Interviewer: The surface this antibody Fv covers lies on the SH2 domain of Drosophila transcription elongation factor SPT6, and takes in a helix, strands and loops.

The target sequence: IYARRVIAHPSFFNKSYAEVVAMLAEADQGEVALRPSSKSKDHLTATWKVADDIFQHIDVREEGKENDFSLGRSLWIGTEEFEDLDEIIARHIMPMALAARELIQYKYYKPN

The starting antibody: VH: EVTLKESGPALVKPTQTLTLTCTFSGFSLTKSHTGVGWIRQPPGKALEWLANIWGDDEKYYNPSLKNRLTISKDTSKNQVVLTMTNMDPVDTATYYCARIKHRYLFVWGQGTMVTVSS VL: DIQMTQSPSSLSASVGDRVTITCLASEDINKMLAWYQQKPGKAPKLLIYALFFLQSGVPSRFSGSGSGTDYTLTISSLQPEDFATYYCQQGYSYPWTFGGGTKVEIK

What does that surface offer?

Designer: Target Ala51 and Ile54 on the strands form a hydrophobic patch with Ala99, Ala100, Leu103 and Ile104 on the helix. One neighbouring loop carries Asp52 and Asp53, and another Tyr108, Tyr109, Lys110 and Pro111. Numbering is sequential along each chain, following no antibody scheme. All structures and binding effects here are computed, not measured.

Interviewer: Does changing light-chain asparagine 30 to methionine and alanine 50 to valine impair binding?

Designer: Yes, predicted binding is severely impaired. Light-chain Ala50 originally sits against target Ile104, while Asn30 only grazes target Leu103 and Tyr109. The mutant cannot be placed reliably. A branched valine may crowd the helix, though either change could be responsible.

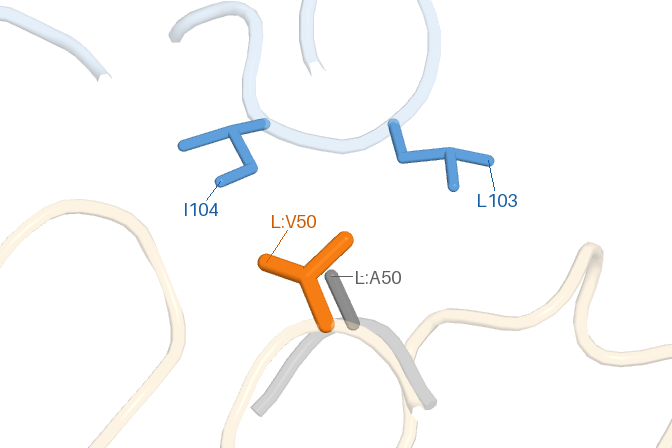
Light-chain alanine 50 to valine, with the old side chain gray, the new one orange, and target Leu103 and Ile104 blue. Each close-up shows one of several predicted models, with close polar atoms joined by dashes; the discussion ignores those that don't recur across predictions.

Interviewer: Do light-chain tyrosine 49 to lysine and phenylalanine 53 to glutamine do anything to binding at all?

Designer: Yes, they are predicted to weaken it greatly. Light-chain Tyr49 covers target Ile54 and Ile104, and Phe53 covers target Trp48, Met96, Ala100 and Ile104. No dependable complex emerges for the mutant, plausibly because charged and polar side chains make poor partners for this greasy surface.

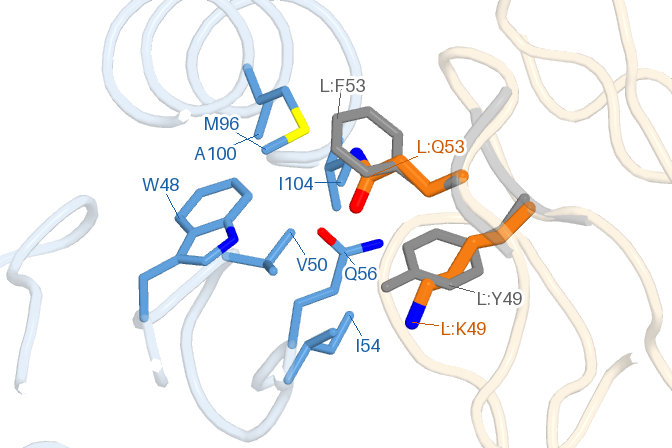
Light-chain tyrosine 49 to lysine and phenylalanine 53 to glutamine, overlaid on the earlier pose near target Trp48, Ile54 and Ile104.

Interviewer: How would binding shift with heavy-chain glutamate 58 to tryptophan and arginine 103 to serine?

Designer: It would likely weaken sharply. Heavy-chain Arg103 hydrogen-bonds to the backbone of target Tyr106, whereas Glu58 has no lasting contact. Serine may be too short to reach, but the mutant's position is too uncertain to tell.

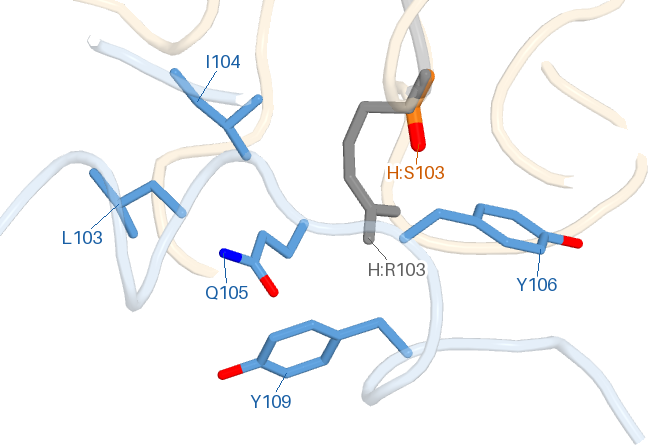
Heavy-chain arginine 103 to serine, overlaid on the earlier pose near target Tyr106 and Tyr109.

Interviewer: Characterise the effect of light-chain tyrosine 49 to tryptophan with tyrosine 92 to leucine.

Designer: Very unfavourable: modelled binding suffers, and no clear arrangement appears. Tryptophan may be too bulky where light-chain Tyr49 meets target Ile54 and Ile104, while leucine removes the ring that light-chain Tyr92 rests on target Tyr109.

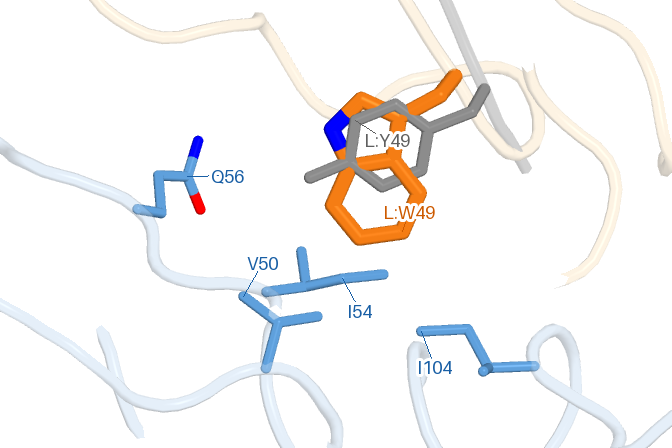
Light-chain tyrosine 49 to tryptophan, beside target Val50, Ile54 and Ile104.

Interviewer: Would heavy-chain histidine 102 to arginine with light-chain tyrosine 92 to methionine disrupt binding?

Designer: Yes, heavy disruption is predicted. Heavy-chain His102 nestles among target Ala51, Ile54 and Ile104 and hydrogen-bonds to the Asp52 backbone. A long, charged arginine may fit poorly there, and the light-chain ring against target Tyr109 is also removed. Without a trustworthy structure, both explanations stay open.

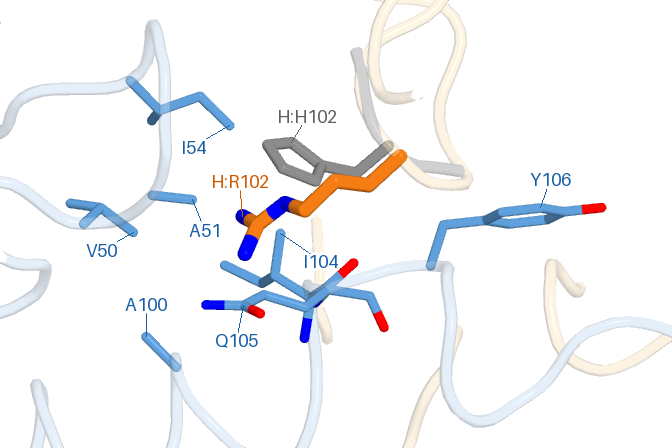
Heavy-chain histidine 102 to arginine, overlaid on the earlier pose among target Ala51, Ile54 and Ile104.

Interviewer: Does heavy-chain tryptophan 54 to arginine with light-chain tyrosine 94 to leucine impair binding?

Designer: Yes, computed binding is far poorer, with no settled placement. Neither original residue touches the target consistently, so the contacts do not explain it. The starting design remains the running best.

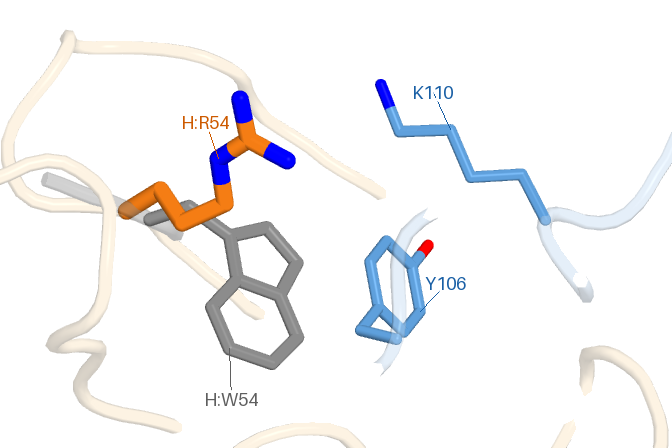
Heavy-chain tryptophan 54 to arginine, overlaid on the earlier pose with target Tyr106 and Lys110.

Interviewer: Do heavy-chain lysine 101 to leucine and light-chain methionine 32 to phenylalanine do anything to binding?

Designer: Yes, they are predicted to strengthen it, and both enter the running best. Heavy-chain Leu101 loses lysine's hydrogen bond to the target Asp53 backbone but still lies against Asp53 and Ile54. Light-chain Phe32 keeps target Leu103 and trades Tyr109 for Gln105. Elsewhere, heavy-chain His33 gains a hydrogen bond to target Asp53, while heavy-chain Arg103 loses its bond to target Tyr106. Leucine may suit the hydrophobic Ile54 better, though neither change can take the credit alone.

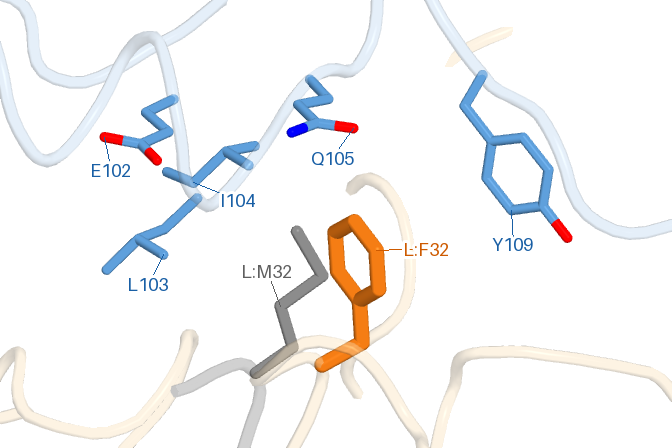
Light-chain methionine 32 to phenylalanine, beside target Leu103, Gln105 and Tyr109.

Interviewer: How would binding shift if that design took on heavy-chain arginine 103 to tyrosine and light-chain phenylalanine 53 to asparagine?

Designer: It would probably weaken drastically. In the running best, heavy-chain Arg103 leans on target Tyr109, and light-chain Phe53 on target Trp48, Ala99 and Ala100. The mutant's contacts cannot be read with confidence, but a small, polar asparagine could leave that hydrophobic patch uncovered.

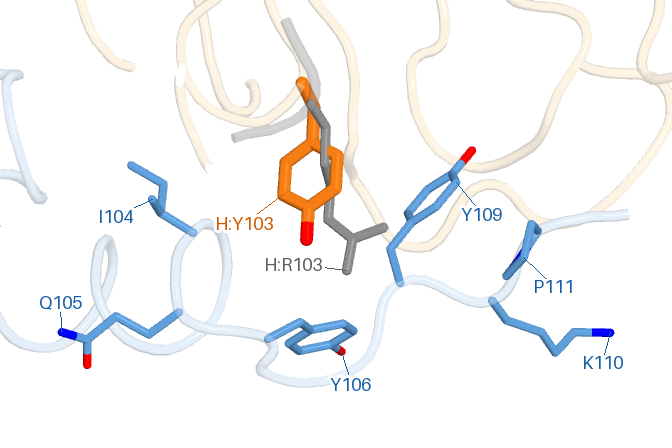
Heavy-chain arginine 103 to tyrosine, near target Tyr106, Tyr109 and Lys110.

Interviewer: Characterise the effect of light-chain tyrosine 49 to glutamate with serine 93 to threonine.

Designer: Strongly unfavourable: predicted binding suffers. Light-chain Tyr49 presses against target Ile54, which glutamate merely brushes. Light-chain Thr93 skims target Pro111, where serine had no stable contact. Replacing a ring with a negative charge beside isoleucine seems the likelier cause.

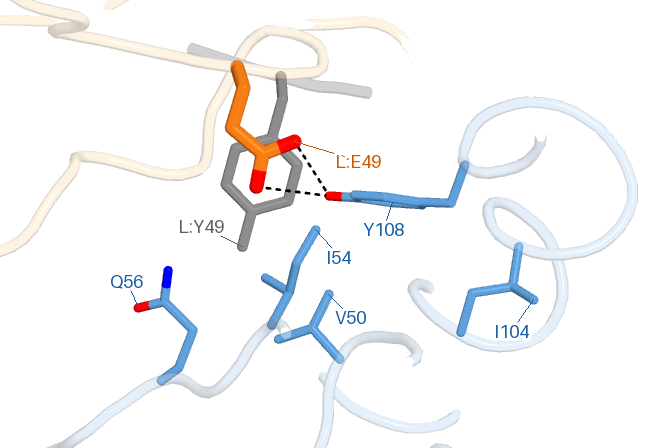
Light-chain tyrosine 49 to glutamate, near target Val50, Ile54 and Ile104.

Interviewer: Would light-chain phenylalanine 53 to tyrosine with tyrosine 92 to glycine disrupt binding?

Designer: Yes, severe disruption is expected, and no convincing complex forms in the model. The first change adds a hydroxyl to the ring against target Trp48, Ala99 and Ala100. The second removes the side chain against target Tyr109 and may loosen its own loop. Either could be costly.

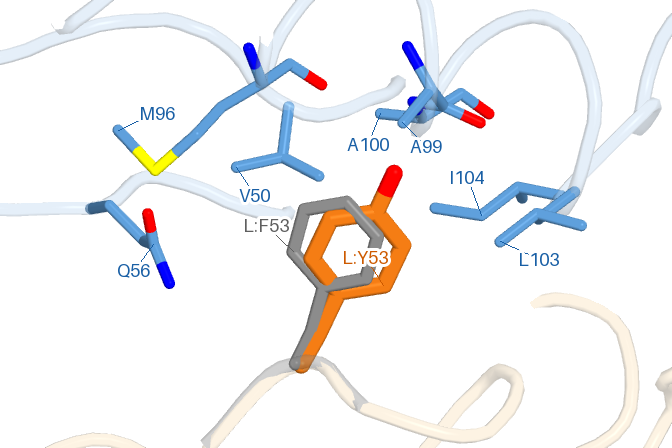
Light-chain phenylalanine 53 to tyrosine, overlaid on the earlier pose near target Met96, Ala99 and Ala100.

Interviewer: Does light-chain tyrosine 49 to tryptophan with phenylalanine 53 to isoleucine impair binding?

Designer: Yes, predicted binding is impaired. Light-chain Trp49 keeps target Ile54 and adds Val50 and Ile104, so tryptophan can fit in this setting. However, light-chain Ile53 meets target Gln56 instead of Trp48, Ala99 and Ala100, and heavy-chain Leu101 and Arg103 lose their packing against target Asp53 and Tyr109, respectively. Those losses may outweigh the gains.

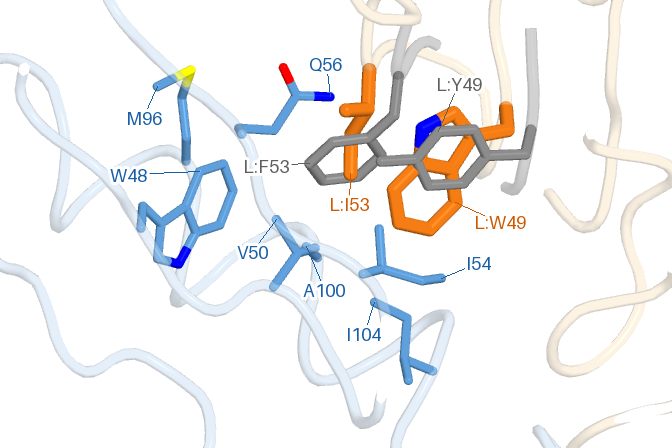
Light-chain tyrosine 49 to tryptophan and phenylalanine 53 to isoleucine, with target Trp48, Ile54, Gln56 and Ile104.

Interviewer: Do light-chain phenylalanine 32 to valine and serine 93 to threonine do anything to binding?

Designer: Yes, they strengthen it in the prediction, and both join the running best. The contacts do not show why. Light-chain Val32 gives up phenylalanine's hold on target Leu103 and Gln105, and neither serine nor threonine engages the target steadily. Threonine's presence here does suggest that glutamate was the problem in their earlier pairing.

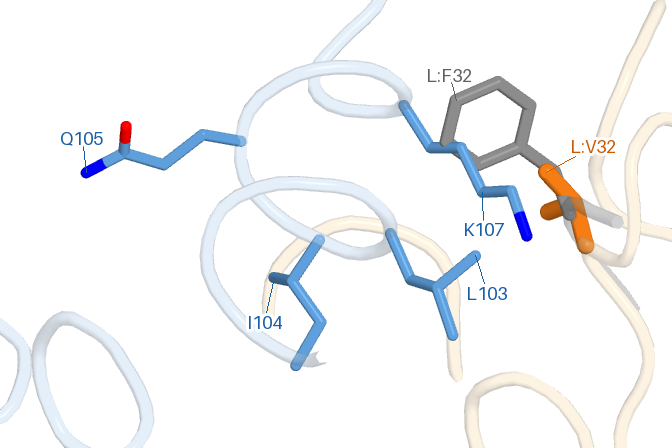
Light-chain phenylalanine 32 to valine, near target Leu103 and Gln105.

Interviewer: How would binding shift with heavy-chain leucine 101 to histidine and arginine 103 to aspartate?

Designer: It would likely weaken a great deal. In the running best, heavy-chain Arg103 lies along target Lys107 and Tyr109 and hydrogen-bonds to the Tyr109 backbone. Aspartate exchanges that for a salt bridge to target Lys110. Heavy-chain His101 keeps leucine's partners, but neighbouring His102 loses its bond to the target Asp52 backbone. Heavy-chain Lys31 also gains a salt bridge to target Asp53, yet the charge pairs apparently cannot repay the lost packing and backbone bonds.

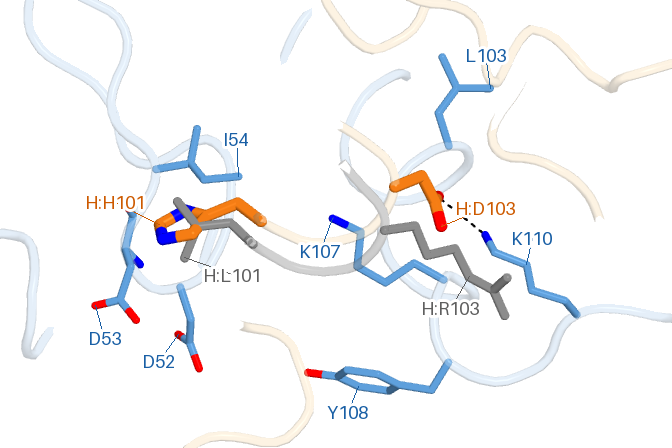
Heavy-chain leucine 101 to histidine and arginine 103 to aspartate, with target Asp53, Ile54, Lys107 and Lys110.

Interviewer: Characterise the effect of heavy-chain arginine 103 to tyrosine with light-chain leucine 54 to histidine.

Designer: Unfavourable: computed binding suffers. Heavy-chain Tyr103 still touches target Tyr109 but loses the backbone bond and the Lys107 contact. Light-chain position 54 only grazes target Gln56 with either side chain, so losing arginine is the more plausible cause.

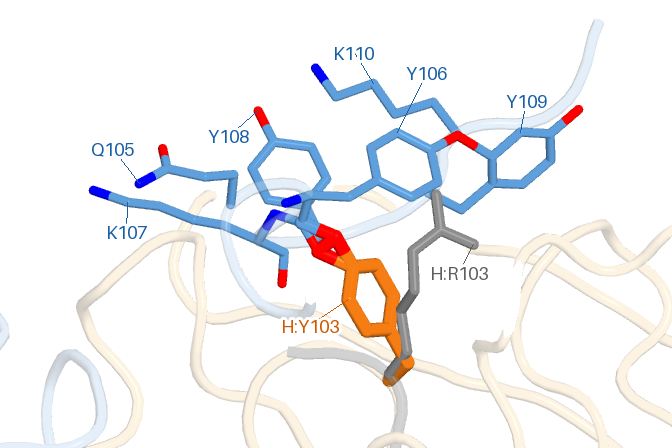
Heavy-chain arginine 103 to tyrosine, beside target Lys107, Tyr108 and Tyr109.

Interviewer: Would heavy-chain histidine 102 to tyrosine with light-chain phenylalanine 52 to methionine disrupt binding?

Designer: No, it is predicted to enhance binding, and this mutant becomes the running best. Heavy-chain Tyr102 retains histidine's contacts with target Ala51, Ile54 and Ile104, along with the Asp52 backbone bond. Light-chain Met52 keeps target Leu103 but lets go of Ala99. The larger tyrosine ring may fill its hydrophobic site better, though the effects of the two changes cannot be separated.

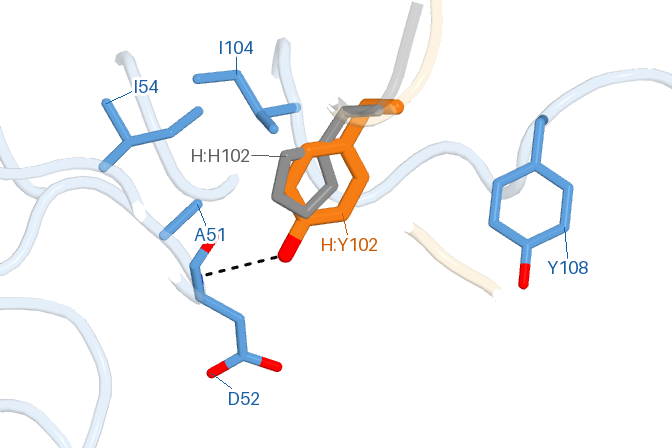
Heavy-chain histidine 102 to tyrosine, among target Ala51, Asp52, Ile54 and Ile104.

Interviewer: Which design ranks highest overall?

Designer: The one combining heavy-chain Leu101 and Tyr102 with light-chain Val32, Met52 and Thr93. Its predicted binding is far better than the starting design's, with moderate confidence in the modelled interface.

Its sequence: VH: EVTLKESGPALVKPTQTLTLTCTFSGFSLTKSHTGVGWIRQPPGKALEWLANIWGDDEKYYNPSLKNRLTISKDTSKNQVVLTMTNMDPVDTATYYCARILYRYLFVWGQGTMVTVSS VL: DIQMTQSPSSLSASVGDRVTITCLASEDINKVLAWYQQKPGKAPKLLIYALMFLQSGVPSRFSGSGSGTDYTLTISSLQPEDFATYYCQQGYTYPWTFGGGTKVEIK

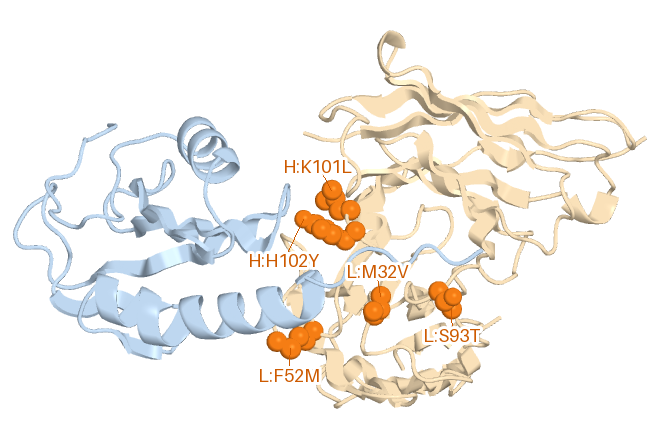
The whole final complex, with the target pale blue, the binder pale orange, and side chains that differ from the start as orange spheres.

Interviewer: What does this target want from a binder?

Designer: The predictions favour hydrophobic cover over target Ile54 and Ile104. That comes from heavy-chain Leu101 and Phe106, light-chain Tyr49 and a small Ala50, and an aromatic residue at heavy-chain 102 that also bonds to the target Asp52 backbone. They favour light-chain Phe53 against the helix and a long arginine at heavy-chain 103 beside target Tyr109, while light-chain 32 need not be large. Around this core, heavy-chain Lys31 and His33 provide polar partners for target Asp53, and heavy-chain Asp56 pairs with target Lys110.

They disfavour charge or extra bulk at light-chain 49, polar or smaller residues at light-chain 53, arginine at heavy-chain 102, and replacing heavy-chain Arg103 or light-chain Tyr92. Because every change comes paired with another, each of these preferences remains an inference.